Client: The target is a histidine kinase from Hyphomicrobiales, possibly a single domain: MDMNTAPIFAPPDNPCELRGDHRPVDLVFLSRQTGGDRALEEEVLRLFAKQAAMLGDDLRTLTDNEQRKRQAHTLKGAARAIGAFGLADHALQIETEPDNPAPVTALLREVGTVRDYIASLLR

The starting nanobody is: QVQLVESGGGLAQAGGSLRLSCAASGRTFNDYVMAWFRQPPGKEREFVAAGSFLSGRTYYADSVKGRFTISRDNAKNTVYLQMNSLKPEDTAVYYCAAYIVGLNLRPEDAAYWGQGTQVTVSS

Backbone model:
Amino acid sequence: MDMNTAPIFAPPDNPCELRGDHRPVDLVFLSRQTGGDRALEEEVLRLFAKQAAMLGDDLRTLTDNEQRKRQAHTLKGAARAIGAFGLADHALQIETEPDNPAPVTALLREVGTVRDYIASLLR
Amino acid sequence: QVQLVESGGGLAQAGGSLRLSCAASGRTFNDYVMAWFRQPPGKEREFVAAGSFLSGRTYYADSVKGRFTISRDNAKNTVYLQMNSLKPEDTAVYYCAAYIVGLNLRPEDAAYWGQGTQVTVSS
């Protein structure tokens, strides 16, 4: 891929922040998932950012374990599809332990991080 | 709570047409990828069609391509499946599903499912 043909997903100026356990979205993975279709990449990121906020809010407020498990499963699947693997790991923790409230704060923080990252890519 | 309710199923003759509807309530589905699946008698649920509102992208299983058309009416919060040139092998329970990002349309990754509507096509 020519660097001039992928401007919206260019690596950030600080590549060390995107390595390790704090990478919000793996853009190489996403490009592979979309076959390099930049309009599709933008669409799925925009859809995810909106839906992740809604699903995160559901997980904060739901008290029924089966509903929490289902919502966590949904968020996990969507996050994995776009390459938000850190967020997917938080969602997996809730999916496997739906009666444990402790992971929700960390998940909501990561939702915010992913959403901020997506907003910076699409402005 | 989000609900998806299918309607429009019934009995048709081979070569005929039916139009299925999937009415969504409890949340708008403008930001979802909407899909149709079907479960033929004695078989597993299989993908039929999907559409994204933002891009206008549509996807069809090879077995229905050219015969079926997915569409939506956002004002009515409803998605449709126009089924033309029906064949006996189209006999199935048809299900509506909603996906967050639409990159992987596996049944276990759907955020919401409808209850299904029976379509029977006689020769």

Consultant: All structures and binding effects here are computed predictions rather than experimental measurements.

Client: Numbering each chain sequentially, how does the binder compare with the starting sequence after R27T/Y32N/L54Y/L103K?

Consultant: It is predicted to bind far worse, so the start remains the parent sequence. Originally, binder Arg27 forms a salt bridge with target Asp58, and binder Tyr32 hydrogen-bonds to target Gln51. The binder's Leu54 rests against target Glu43 and Leu47, and its Leu103 against target Leu40, Val44 and Ala81. The variant cannot be placed reliably. Lysine in that nonpolar patch is a plausible problem, but any of the four mutations could contribute.

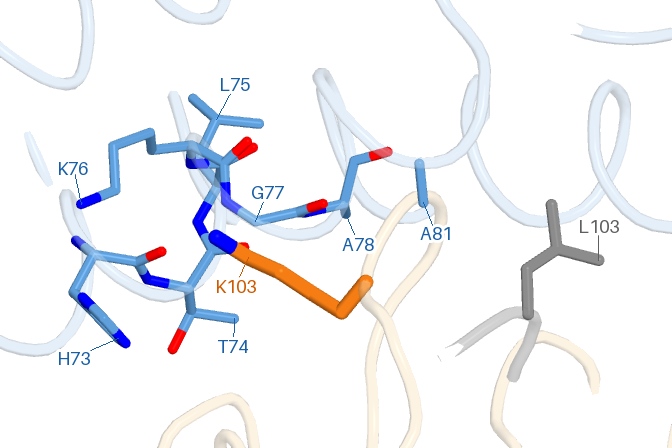
L103K is overlaid on the parent's pose, with the old side chain gray, the new one orange and target residues including Gly77, Ala78 and Ala81 blue. Dashes in these pictures mark polar contacts in a single prediction; only those that persist from model to model count as bonds in the text.

Client: Does the D31I/D109N variant gain or lose affinity?

Consultant: It loses a great deal of predicted affinity and is dropped. Binder Asp31, in CDR1, pairs with the positive charge of target Lys50, which isoleucine cannot do. Binder Asp109, in CDR3, has no lasting contact but might support its loop. No dependable pose emerges to distinguish these explanations.

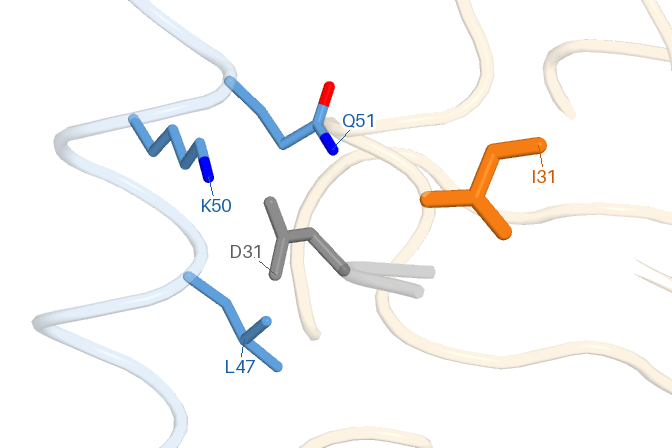
D31I is overlaid on the parent's pose near target Leu47, Lys50 and Gln51.

Client: Would Y32S/I100V/G102P/E108D compromise the binder's hold?

Consultant: Unlikely; the hold is expected to tighten, and this becomes the parent sequence. In CDR3, Val100 keeps isoleucine's contacts with target Gln51 and Ala78, trading Leu55 and Thr74 for Phe48. Binder Pro102 meets target Val44, where glycine had no regular partner. Binder Asp108 retains the backbone hydrogen bond to target His73, while binder Ser32 gives up tyrosine's bond to Gln51. Proline may both stiffen the loop and add nonpolar surface, though this step isolates no mutation.

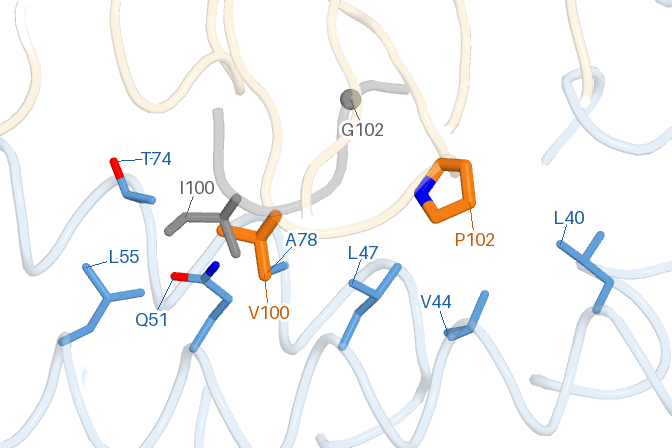
I100V and G102P appear with target residues including Val44, Gln51 and Ala78.

Client: Is L54S/D108E better, worse or a tie?

Consultant: A predicted tie, so the parent sequence stays. In CDR2, Leu54 leans on target Leu47, whereas serine only grazes it and Glu43. Either acid at binder position 108 makes the backbone bond to target His73. Neither leucine's packing nor the acid's length seems critical.

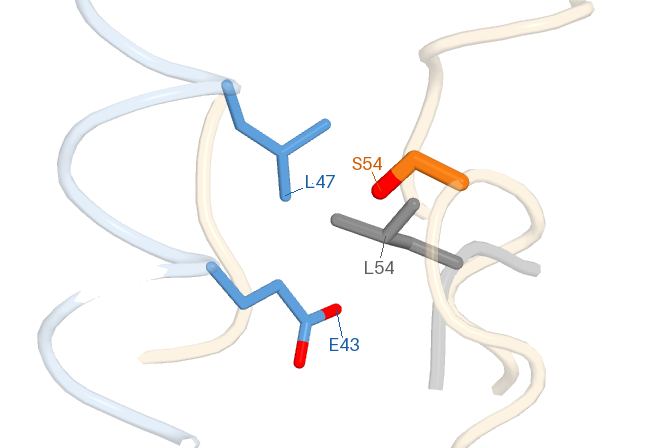
L54S is shown beside target Glu43 and Leu47.

Client: Following L54D/Y99L/V100L/P102V, how does the binder compare with the parent sequence?

Consultant: Its modelled binding is far worse, and nothing is kept. The parent's Leu54 touches target Leu47, its Val100 target Phe48, Gln51 and Ala78, and its Pro102 target Val44; its Tyr99 has no consistent partner. Aspartate might repel target Glu43, or leucine might crowd the valine's site, but without a trustworthy pose these are guesses.

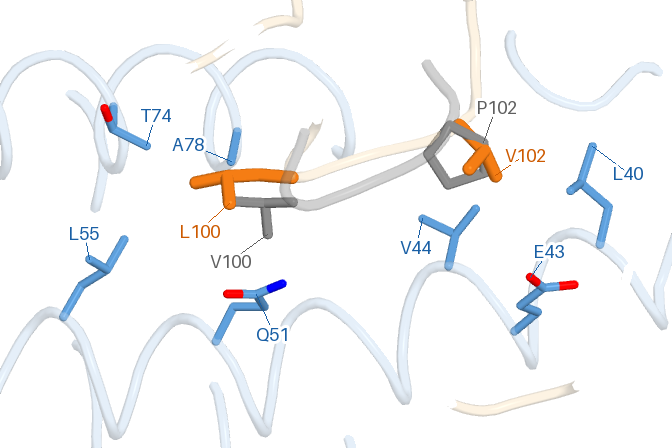
V100L and P102V appear with target residues including Val44, Gln51 and Ala78.

Client: Tell me whether P102V/L105P gains or loses affinity.

Consultant: It loses computed affinity and is set aside. Binder position 102 leaves target Val44 and only brushes Ala81, while position 105 engages nothing steadily before or after. The binder shifts: its Val100 and Val101 gain packing, but its Ser52 and Ser55 lose hydrogen bonds to target Glu43, and its Asp31 stops packing against target Lys50. Moving the proline may reshape CDR3 at the other loops' expense.

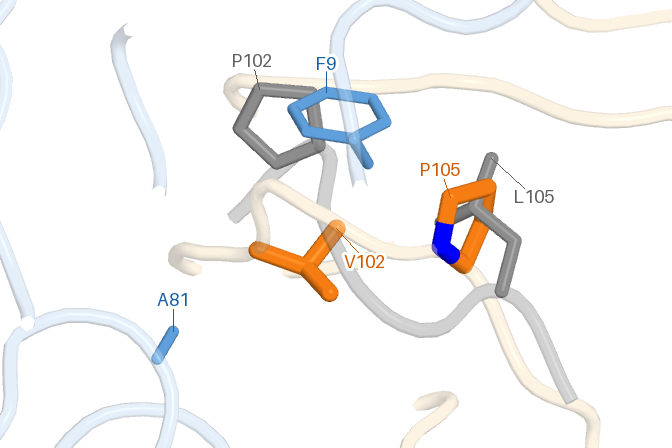
P102V and L105P are shown near target Phe9 and Ala81, with the parent overlaid on the new pose.

Client: Would T28N weaken the hold?

Consultant: Unlikely; the predicted hold stays about the same, and the parent sequence is retained. Neither threonine nor asparagine at this CDR1 position makes a persistent target contact, which probably explains the tolerance.

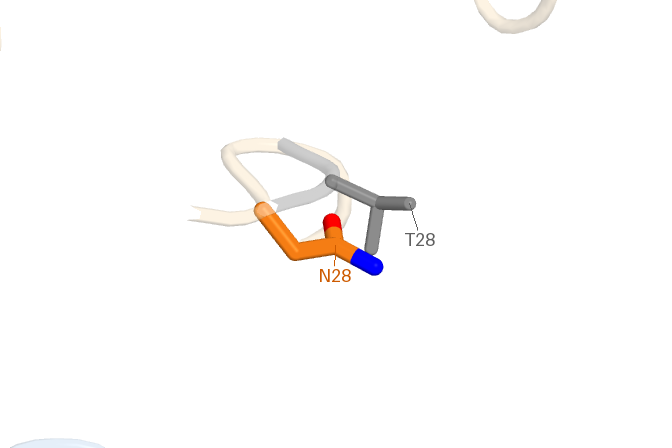
T28N is shown with no target residue close enough to draw.

Client: How would you tag R57P/L103F: better, worse or tie?

Consultant: Worse, by a large predicted margin, so it is discarded. In CDR2, Arg57 forms a salt bridge with target Asp37 and lies against Leu40; proline does neither. Binder Phe103 keeps leucine's contacts with target Gln33, Val44 and Ala81 and adds Phe9 and Thr34. Losing arginine may outweigh that extra packing, although proline's rigidity or the ring's bulk could also hurt.

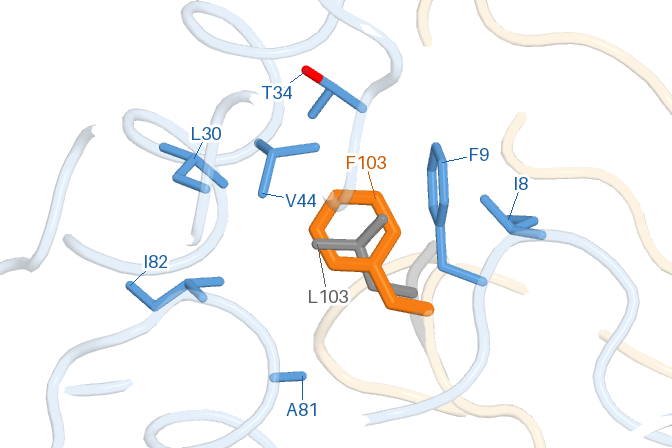
L103F appears among target residues including Phe9, Thr34, Val44 and Ala81.

Client: How does binding compare after P102M/N104I?

Consultant: It is predicted to be far worse, and the parent sequence stands. Binder Pro102 sits against target Val44, and binder Asn104 against target Pro11 and Ala81. Their replacements yield no credible pose, so the cause is unclear. Adding hydrophobic bulk to CDR3 appears to be no guarantee of a better fit.

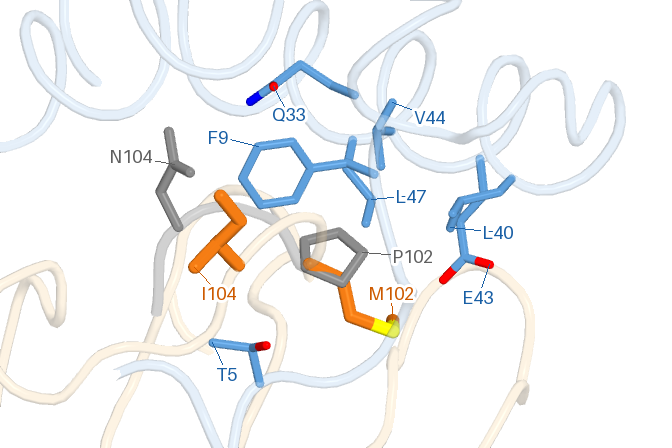
P102M and N104I appear with target residues including Phe9, Gln33 and Val44.

Client: Does R27E/V100T gain or lose affinity?

Consultant: It loses affinity in the prediction and is not adopted. Binder Glu27 lacks arginine's contact with target Met54, and binder Thr100 keeps target Gln51 and Ala78 but loses Phe48. A hydroxyl probably suits that aromatic neighbour less than valine's methyl does. Elsewhere, binder Arg106 approaches the like-charged target Arg80, and packing on target Lys50 disappears. Either mutation could be responsible.

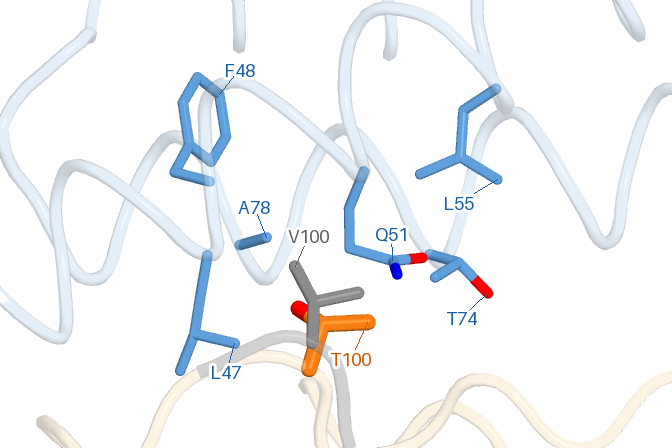
V100T is shown with target residues including Phe48, Gln51 and Ala78.

Client: Is Y99F likely to compromise the hold?

Consultant: No; the modelled hold tightens, and Phe99 joins the parent sequence. Neither ring makes steady contact with the target, although binder Leu54 now reaches target Arg46. Removing the hydroxyl might help CDR3 settle, but the contacts offer no direct explanation.

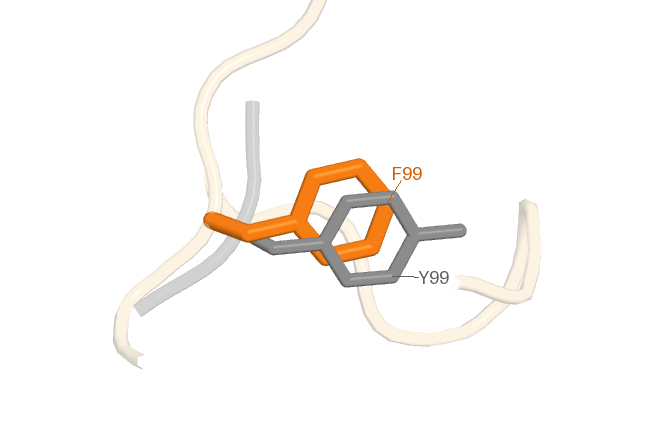
Y99F is shown without target residues, as none lies close enough.

Client: Better, worse or tie for S32T?

Consultant: A computed tie, so the binder keeps Ser32. Both small side chains merely skim target Leu47 and Gln51, and threonine's extra methyl seems to find nothing useful to fill.

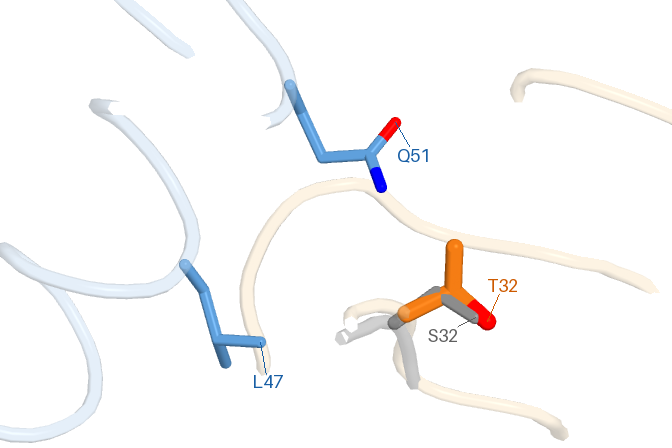
S32T appears beside target Leu47 and Gln51.

Client: Following D108N, how does the binder compare with the parent sequence?

Consultant: It is expected to bind comparably, and Asp108 stays. Asparagine preserves the backbone hydrogen bond to target His73 but loses aspartate's additional bond to it, while binder Leu54 slips off target Glu43. Together with the earlier glutamate result, this suggests that the backbone contact matters more than the side chain.

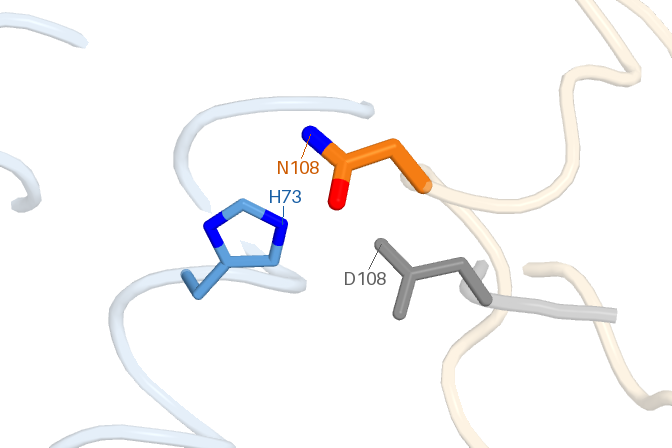
D108N is shown next to target His73.

Client: Tell me whether L54Y/P102R gains or loses affinity.

Consultant: Predicted affinity falls sharply, and both mutations are dropped. The parent's Leu54 lies along target Glu43, Arg46 and Leu47, and its Pro102 against target Val44 and Leu47. The variant has no reliable placement. A long, charged arginine plausibly suits that nonpolar surface poorly, but tyrosine may share the blame.

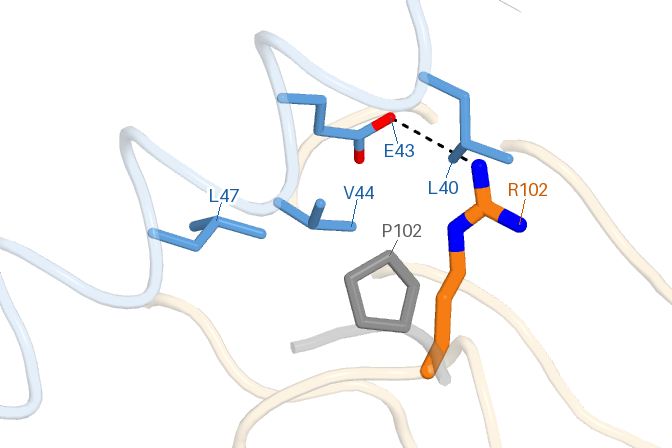
P102R appears with target Leu40, Glu43, Val44 and Leu47.

Client: Would T28N/L54P loosen the hold?

Consultant: Unlikely; it is predicted to tighten, making this the parent sequence. Binder position 28 still has no stable contact, and Pro54 gives up leucine's packing on target Glu43, Arg46 and Leu47. Since T28N alone ties in an earlier parent, proline is the likelier contributor. The contacts do not explain the gain; perhaps proline steadies the CDR2 turn.

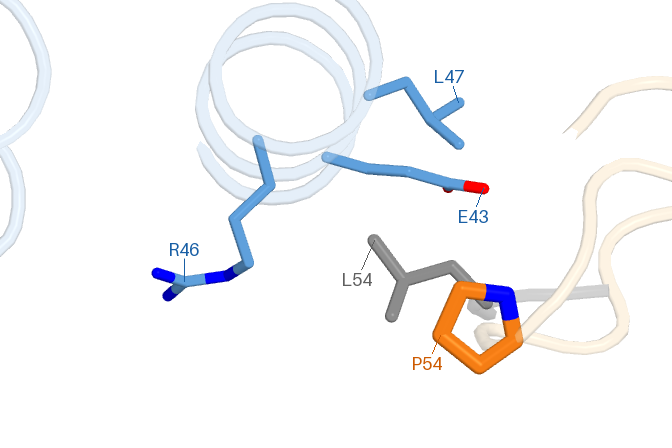
L54P is shown near target Glu43, Arg46 and Leu47.

Client: Which tag fits D31R/S52G/S55A/Y59V: better, worse or tie?

Consultant: Worse, with a large predicted loss, so the parent sequence stays. Binder Arg31 only grazes target Leu47, forfeiting aspartate's salt bridge to Lys50 and backbone bond to Gln51. Binder Gly52 and Ala55 lack the hydroxyls that bond to target Glu43, and binder Val59 loses tyrosine's faint touch on target Leu40. The pose moves, and binder Arg57 loses its bridge to Glu43. The combined polar losses probably explain the drop.

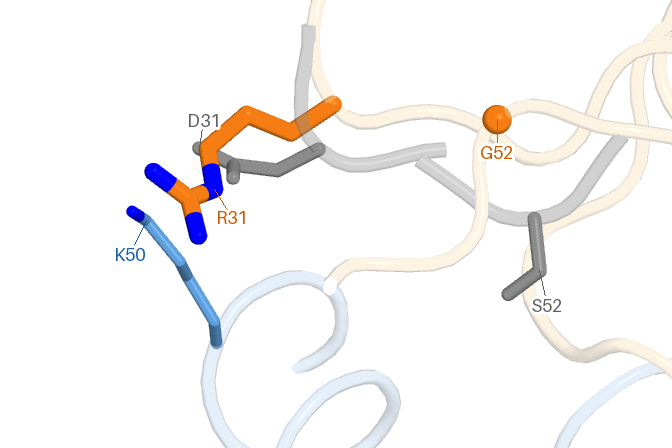
D31R and S52G are shown with target Lys50, with the parent overlaid on the new pose.

Client: Which design comes out best overall?

Consultant: The one carrying T28N/Y32S/L54P/Y99F/I100V/G102P/E108D, which has a confidently modelled interface and is predicted to bind far better than the start: QVQLVESGGGLAQAGGSLRLSCAASGRNFNDSVMAWFRQPPGKEREFVAAGSFPSGRTYYADSVKGRFTISRDNAKNTVYLQMNSLKPEDTAVYYCAAFVVPLNLRPDDAAYWGQGTQVTVSS

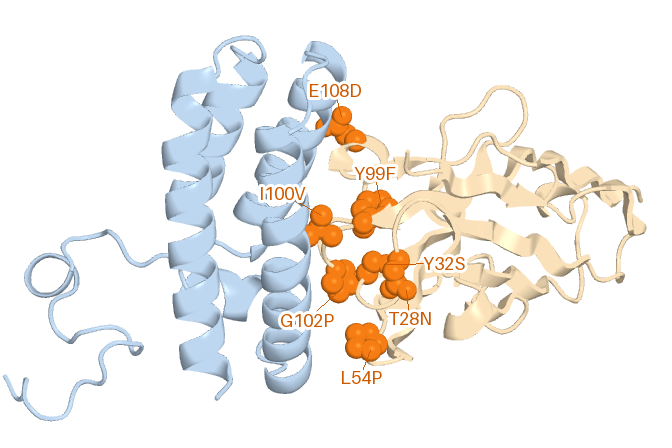
The whole final complex shows the target in pale blue and the binder in pale orange, with side chains that differ from the start as orange spheres.

Client: What does this target want from a binder?

Consultant: The predictions favor compact nonpolar side chains in CDR3, with Val100, Val101, Pro102 and Leu103 covering the target's helical patch of Val44, Phe48, Ala78, Ala81 and Ile82. Around it, they favor complementary polar groups: binder Arg27 for target Asp58, binder Asp31 for target Lys50, binder Ser52 and Ser55 for target Glu43, and binder Arg57 for target Asp37 and Glu43.

Binder position 108 keeps its backbone bond to target His73 with aspartate, glutamate or asparagine, while the binder's Phe99 and probably Pro54 seem to help indirectly. The predictions argue against removing the polar partners, replacing Pro102, or putting charge or extra bulk into the nonpolar stretch of CDR3, although those warnings come from steps that combine mutations.